Substitutions in a nanobody against a Corynebacterium lipoprotein

The target is an LppP/LprE family lipoprotein from Corynebacterium.

Target sequence: MDALEPPSVPGMYWSYEGDSNYDPCADLSYALLVQQPQGNAQFGTQMLFFHKGEYIGIDSTHPQQVMDIEDHGNRLVVTYKNWEALEESGLPNAAAPDFTATVTFFWDNQANQLGTEGEFPNQGL

Starting nanobody, numbered sequentially along the chain: QVQLQESGGGVVGPGGSLRLACAFSGRTSGILAMAWFRQTPGEERDFVAAILTFEPIASYGDFVEGRFTITRDNAKNTVNLQMNFLKPEDTADYYCAASDDFKDPRLADYWGQGTQVTVSS

Backbone model:
């Protein structure tokens, strides 16, 4: 389980602003941290995950921006901005909605740990 | 149930510093965050700072402007608020608080009795 680190940009910090489905009875729930202060398109995020109310870790050790979280009960379908793909495209930031990646999180009862489906973007950052 | 006791309040001149401490004891299982709030007479409580119990992640109210720092001391079971560059408008009763939920970071489930901070010229 990877430890949460401060945002890499000096002067930035993680802030909890109320985005969560925390449930001490659920196999999987989350709380979302956002980078502060925001400006110049600095919108980094970090998800915290819980199993039956107990903290079990973070979503990614690489910089990520969560764009959307779909709660399907025992699965969380998370859409991330793909900064590397946007950068490689040469297109302006206005094209950002076209460059995303989806990772689904679930509680793996057989492994007794957080499971994932899909590939995280931004692995070179 | 968790029990909270504040200390460290007092009187200080503008620009001064104070360090508040909150000792927590009793049932701490399920507590996700510890926080400080403040209140002046006739007003609602204002959120000052919060820190998670399982990671050292803190958040601050807008008026703090980098002047305060919340920390945990796990060896002493305390949560501390270092307050620097104090202004007269920081005069208030400061309350330690705890939460067992992520519903609203500005709401807390358990409260201490408060400690007075007075900043006077």
């Amino acid at each position: 389980m990877d430890a949460l680190e401060p945002p890499s940009v000096p002067g930035m910090y993680w802030s909890y602003e109320g985005d969560s489905n925390y449930d001490p009875c659920a196999d999987l729930s989350y709380a979302l941290l956002v980078q502060q202060p925001q400006g110049n398109a600095q919108f980094g995020t970090q998800m915290l995950f819980f199993h039956k109310g107990e903290y079990i870790g973070i979503d990614s050790t690489h910089p990520q921006q969560v764009m959307d979280i779909e709660d399907h009960g025992n699965r969380l379908v998370v859409t991330y901005k793909n900064w590397e793909a946007l950068e490689e495209s040469g297109l302006p930031n206005a094209a950002a909605p076209d460059f995303t990646a989806t990772v689904t999180f679930f509680w793996d009862n057989q492994a007794n740990q957080l499971g994932t489906e899909g590939e995280f973007p931004n692995q070179g950052l | 149930q968790v029990q909270l006791q504040e200390s460290g309040g007092g009187v200080v001149g503008p620009g001064g510093s104070l360090r508040l401490a909150c000792a927590f004891s009793g049932r701490t299982s399920g507590i996700l965050a510890m926080a400080w709030f403040r209140q002046t007479p006739g007003e609602e409580r204002d959120f000052v700072a919060a820190i998670l119990t399982f990671e050292p992640i803190a958040s601050y109210g807008d008026f703090v402007e980098g002047r305060f720092t919340i920390t945990r001391d796990n060896a002493k079971n305390t949560v501390n608020l270092q307050m620097n560059f104090l202004k007269p408008e920081d005069t208030a009763d400061y309350y330690c608080a705890a939460s067992d939920d992520f519903k609203d970071p500005r709401l807390a489930d358990y409260w201490g009795q408060g400690t007075q901070v007075t900043v006077s010229s």

All structures and binding effects here come from computation, not measurement.

The first candidate puts tryptophan in place of Phe54 in the binder's CDR2 and aspartate in place of Phe102 in CDR3. Phe54 rests on target Leu48, Phe50 and Tyr55, while Phe102 contacts target Tyr16, Tyr22, Ala31 and Phe50. For this pair, predicted binding is much lower. No reliable bound arrangement emerges. A charge among those rings is probably costly, though either substitution could be responsible.

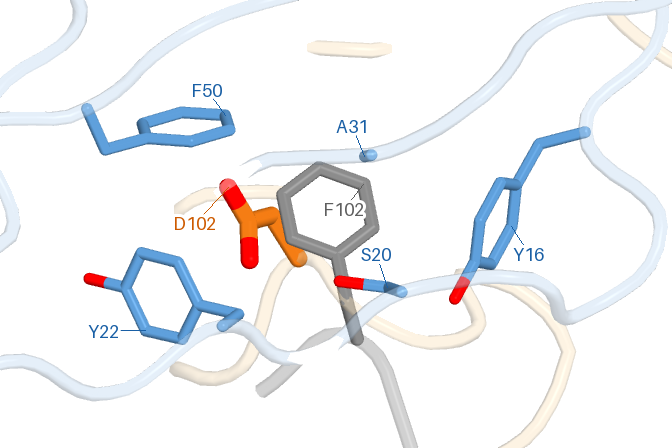
Aspartate in place of Phe102, overlaid on the earlier pose, with the old side chain gray, the new one orange and target residues, including Tyr16, Tyr22 and Phe50, blue. Dashes in these pictures mark polar contacts in a single prediction; the text follows the consensus of the predictions, so the two can differ.

Next come valine in place of Ile57 and tyrosine in place of Ala58, both in CDR2. Ile57 lies against target Leu4 and Trp14, and Ala58 grazes target Tyr13 and Trp14. When you put both into the binder, predicted affinity rises sharply, making this the running best. Val57 meets target Trp14, Ser15, Tyr16 and Leu33. Tyr58 rests on target Tyr13 and forms main-chain hydrogen bonds with Trp14, Ser15 and Tyr16. Binder Ser59 and Lys103 also gain hydrogen bonds to target Tyr16. CDR2 seems to pair with the edge of a target strand, although neither substitution can be credited alone.

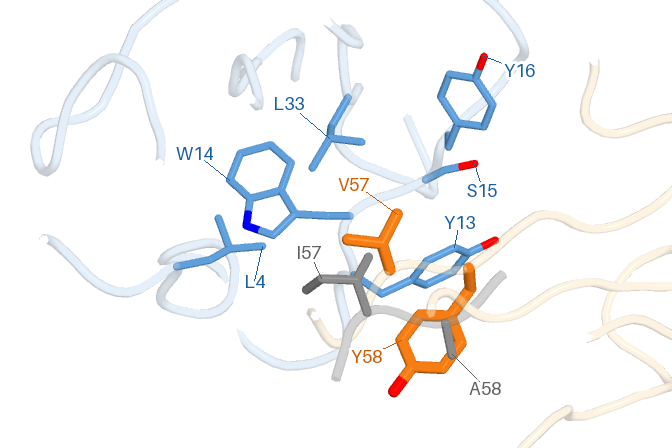
Valine and tyrosine in place of Ile57 and Ala58, with target Tyr13, Trp14, Tyr16 and Leu33.

On that background, a candidate puts phenylalanine in place of Tyr58, which covers target Tyr13, and tyrosine in place of Phe102, which sits among target Tyr16, Tyr22 and Phe50. According to the structural model, the pair greatly decreases binding. The binder cannot be placed with confidence. One hydroxyl is removed and another added in a largely nonpolar site, and either change might account for the loss.

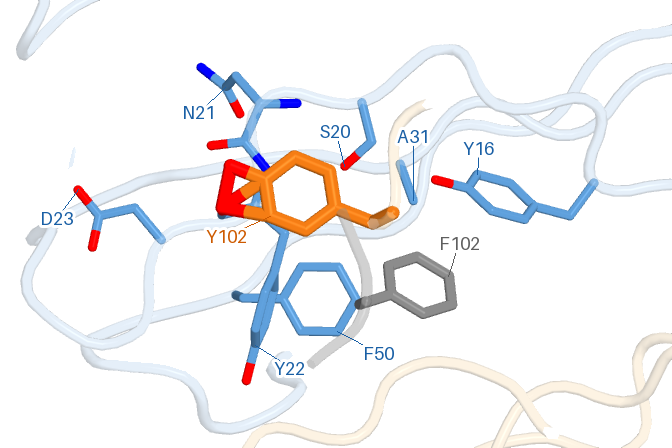
Tyrosine in place of Phe102, with target Tyr16, Tyr22, Ala31 and Phe50.

Another candidate has lysine in place of Val57, whose target neighbors include Trp14, Tyr16 and Leu33. If this goes ahead, the running best is predicted to remain by far the better binder. There is no dependable pose to inspect, but a long, charged side chain probably suits this hydrophobic spot poorly.

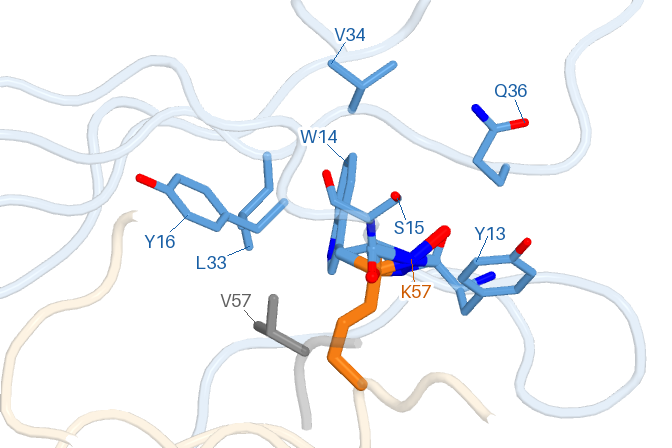
Lysine in place of Val57, with target Trp14, Tyr16 and Leu33.

Also in CDR2, aspartate goes in place of Glu55, which touches target Leu4 and hydrogen-bonds to target Tyr55. Carrying aspartate, the binder forms a modelled interaction much weaker than that of the running best. Asp55 trades those contacts for a main-chain hydrogen bond with target Leu4, against which binder Pro56 now settles. Binder Val57 loses target Ser15, and binder Lys103 its bond to target Tyr16. One methylene shorter, the carboxylate apparently cannot reach the target's Tyr55, and the loop seems to shift.

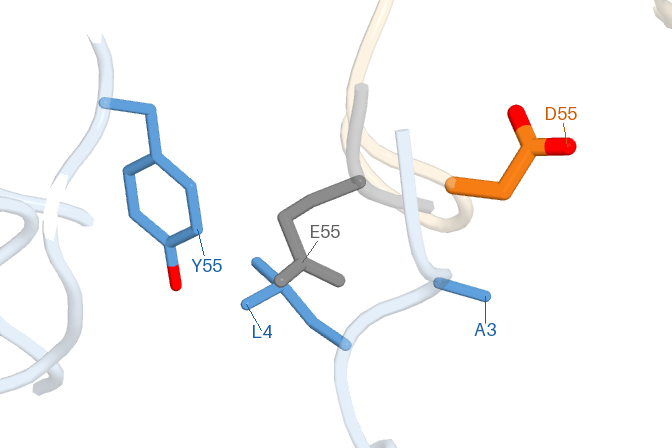
Aspartate in place of Glu55, with target Ala3, Leu4 and Tyr55.

In CDR3, phenylalanine goes in place of Asp104, which has no consistent target contact. Introducing it is predicted to raise binding, and it is carried forward. Phe104 lies against target Tyr16, so the gain plausibly comes from covering more of that ring with a nonpolar side chain.

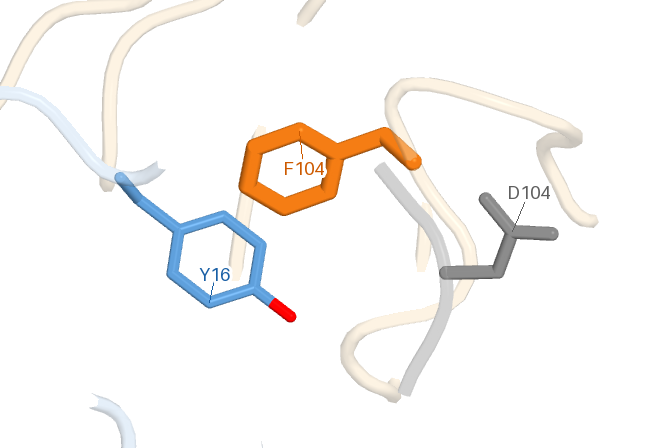
Phenylalanine in place of Asp104, with target Tyr16.

The next candidate has tryptophan in place of Val57, beside target Trp14 and Leu33, and valine in place of Asp101, a CDR3 residue touching target Tyr22. For these substitutions, computed binding is far lower. No convincing complex results. An indole may be too bulky where CDR2 approaches the strand, but losing Asp101 could also matter.

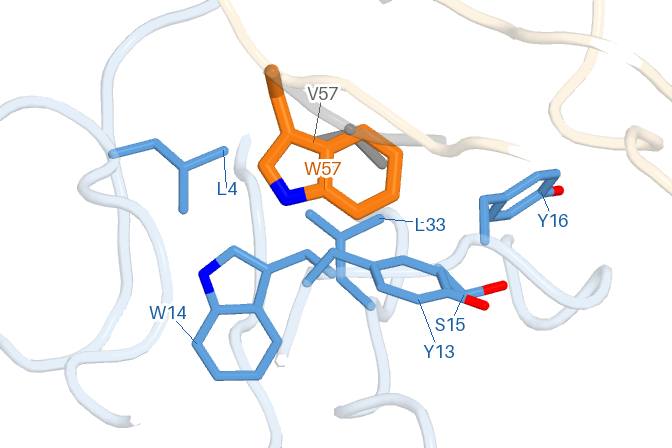
Tryptophan in place of Val57, with target Trp14, Tyr16 and Leu33.

Glutamine in place of Phe54 then comes with phenylalanine in place of Tyr58. The old rings contact the target's Leu48, Phe50 and Tyr55 patch and its Tyr13, respectively. When you put these into the binder, predicted affinity falls steeply. The pose is uncertain. A polar amide would cover the patch poorly, though the missing hydroxyl at binder position 58 cannot be ruled out as a cause.

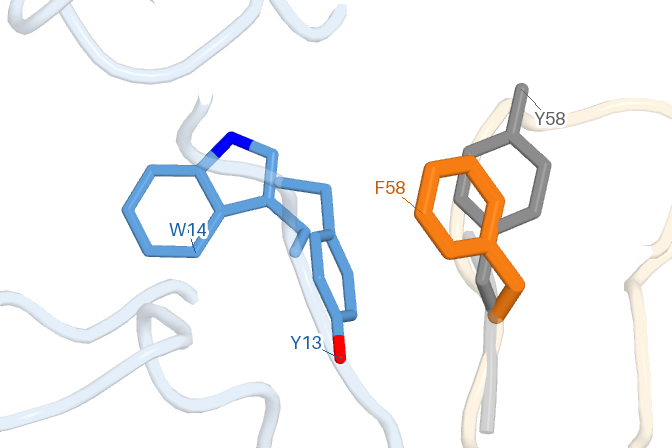
Phenylalanine in place of Tyr58, overlaid on the earlier pose, with target Tyr13 and Trp14.

Back in CDR3, phenylalanine goes in place of Asp101 and lysine in place of Phe104, which touch target Tyr22 and Tyr16, respectively. According to the structural model, this strongly decreases binding. With no trustworthy pose, the cause stays open: lysine gives up an aromatic contact, and the new ring at 101 may crowd the loop.

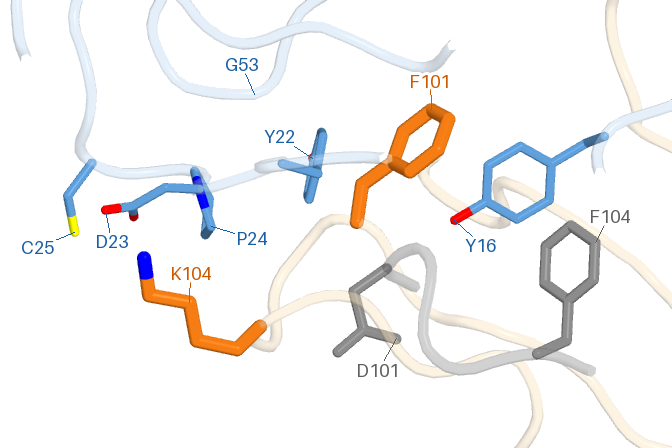
Lysine and phenylalanine in place of Phe104 and Asp101, overlaid on the earlier pose, with target Tyr16 and Tyr22.

Another pair puts phenylalanine in place of Pro56, a CDR2 residue brushing target Leu4 and Trp14, and leucine in place of Phe104, on target Tyr16. If both go ahead, the running best is expected to be much the stronger binder. Phe56 finds no lasting partner, Leu104 only skims target Tyr16 and Gly18, and binder Glu55 loses its hold on target Tyr55. Loosened contacts in both loops may contribute.

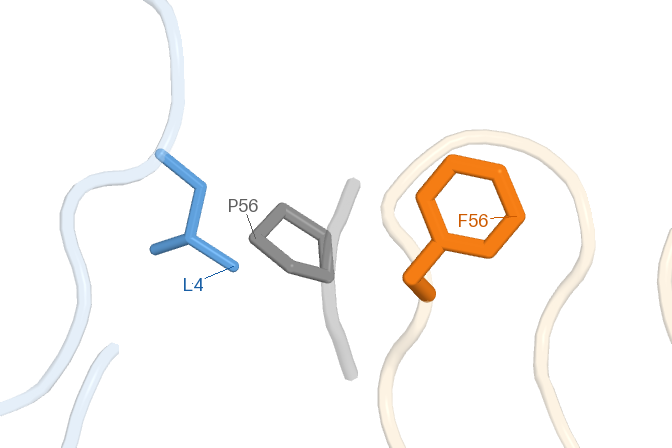
Phenylalanine in place of Pro56, with target Leu4.

Tryptophan now goes in place of both Phe54 and Phe102, whose neighboring sites share target Phe50. Carrying both, the binder forms a predicted interaction far weaker than that of the running best. Trp54 keeps target Leu48 and Tyr55 but loses Phe50, while Trp102 gains target Leu48 and loses Ser20. Binder Glu55 parts from target Tyr55, and binder Val57 from target Tyr16. Together, the larger rings probably displace their neighbors.

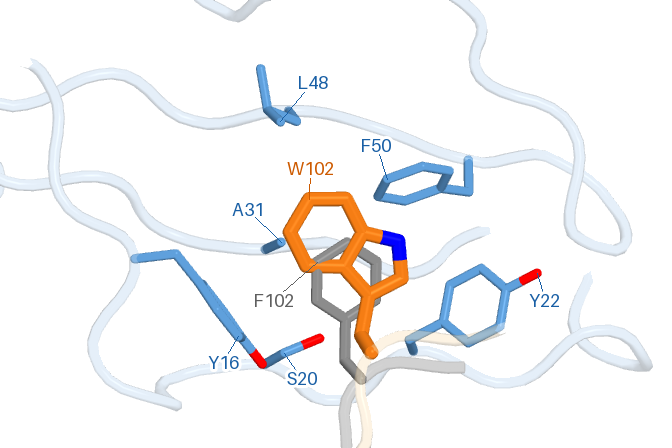
Tryptophan in place of Phe102, with target Tyr16, Tyr22, Leu48 and Phe50.

Next is glycine in place of Ser59, the CDR2 residue that hydrogen-bonds to the backbone of target Tyr16. Introducing glycine is expected to lower binding. Gly59 only grazes target Ser15 and Tyr16, and binder Phe102 loses its own backbone hydrogen bond to that tyrosine. The serine hydroxyl may help hold both loops in position.

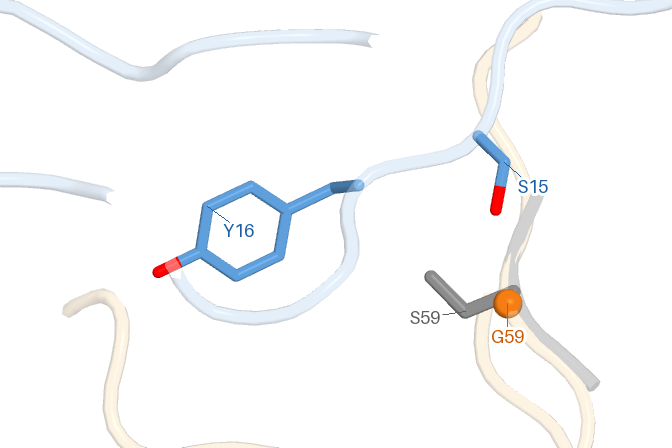
Glycine in place of Ser59, with target Ser15 and Tyr16.

Tyrosine in place of Phe54 adds a hydroxyl to the ring lying on target Leu48, Phe50 and Tyr55. For this substitution, modelled binding is lower. Tyr54 retains only target Tyr55, suggesting that the hydroxyl keeps the ring from settling into the nonpolar part of the patch.

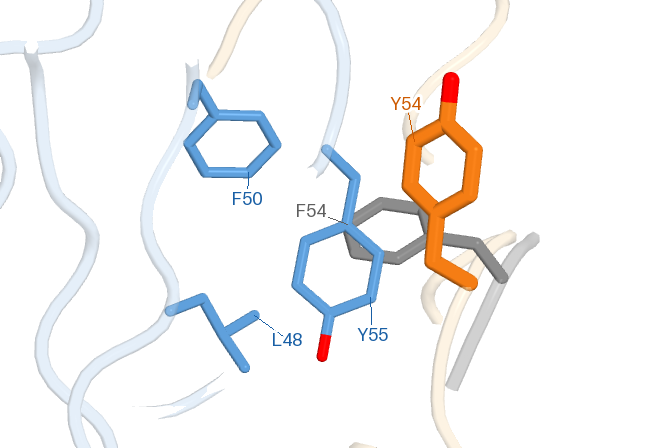
Tyrosine in place of Phe54, with target Leu48, Phe50 and Tyr55.

Asparagine goes in place of Phe102, which contacts target Tyr16, Ser20, Tyr22, Ala31 and Phe50. When you put it into the binder, computed affinity falls a long way. No well-defined pose remains. This single substitution points to the phenyl ring as an anchor, presumably filling a hydrophobic site that a small amide cannot.

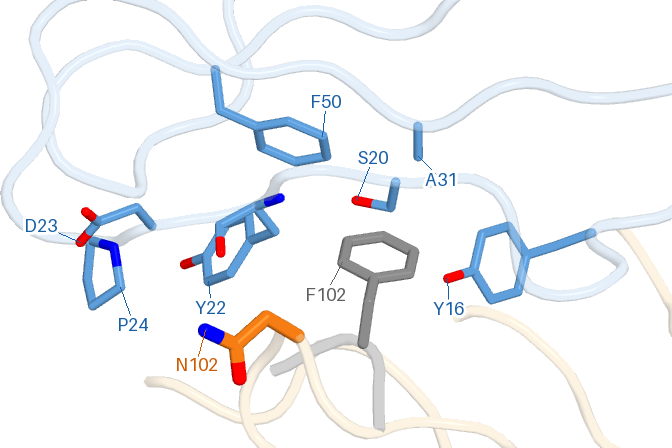
Asparagine in place of Phe102, overlaid on the earlier pose, with target Tyr16, Tyr22, Ala31 and Phe50.

A further candidate has aspartate in place of Pro56 and glutamate in place of Pro105 in CDR3. Pro56 brushes target Leu4 and Trp14, and Pro105 target Gly18. According to the structural model, the pair increases binding, and both are kept. Asp56 just reaches target Trp14, Glu105 skims target Tyr16, Glu17 and Gly18, and binder Val57 loses target Ser15. These contacts do not explain the gain. Freeing the backbone from proline is one possibility, at either position or both.

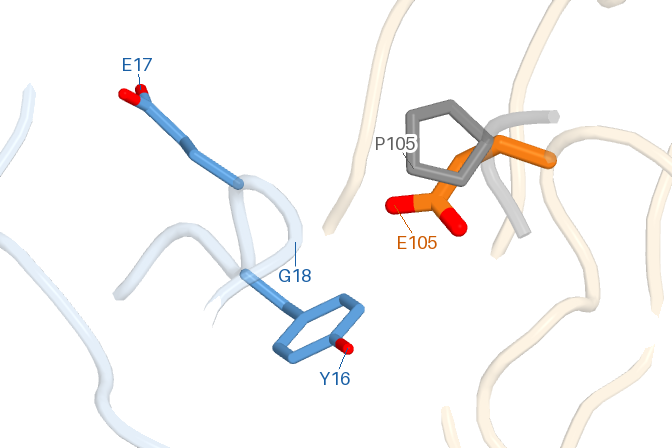
Glutamate in place of Pro105, with target Tyr16, Glu17 and Gly18.

Isoleucine goes in place of Leu52, a CDR2 residue in light contact with target Leu48. If this goes ahead, the running best is predicted to stay the better binder by a wide margin. Ile52 makes no persistent target contact. So small a loss hardly explains the result; branching nearer the backbone may disturb the loop's shape.

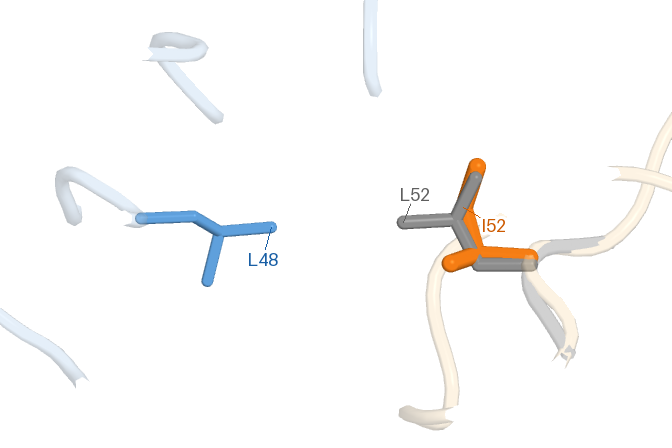
Isoleucine in place of Leu52, with target Leu48.

The best design overall carries Asp56, Val57, Tyr58, Phe104 and Glu105. It is predicted to bind far better than the starting nanobody, with a confidently modelled interface.

Final sequence: QVQLQESGGGVVGPGGSLRLACAFSGRTSGILAMAWFRQTPGEERDFVAAILTFEDVYSYGDFVEGRFTITRDNAKNTVNLQMNFLKPEDTADYYCAASDDFKFERLADYWGQGTQVTVSS

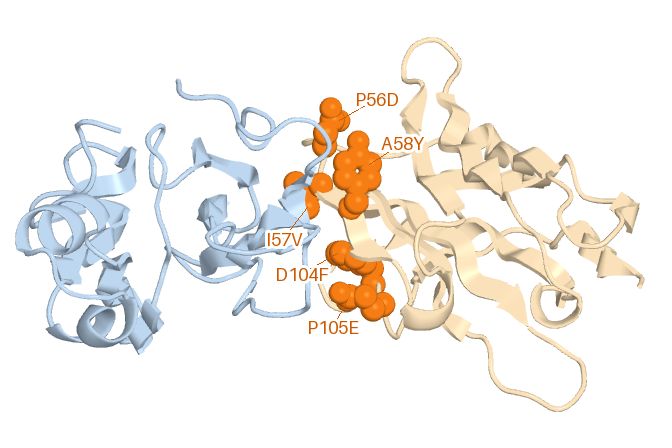
The final complex, with the target pale blue, the binder pale orange and side chains that differ from the start as orange spheres.

The predictions favor a binder whose CDR2 pairs with the target backbone at Trp14 and Tyr16. That stretch does best with compact, nonpolar Val57, with Tyr58 joining framework Tyr60 on target Tyr13, and with Ser59 supplying a hydrogen bond. They also favor plain phenyl rings on the target's aromatic surface: binder Phe54 on target Leu48, Phe50 and Tyr55, binder Phe102 among target Tyr16, Tyr22, Ala31 and Phe50, and binder Phe104 on target Tyr16. Binder position 55 prefers glutamate's reach to target Tyr55, position 52 prefers leucine to isoleucine, and the peripheral positions 56 and 105 do better as an acidic pair than as prolines.

On the evidence of single substitutions, the predictions argue against lysine at binder position 57, an added hydroxyl at 54, a shorter acid at 55, glycine at 59 and a small polar residue at 102. Tryptophan at 54, 57 or 102 also looks worth avoiding, although it appears only alongside other changes.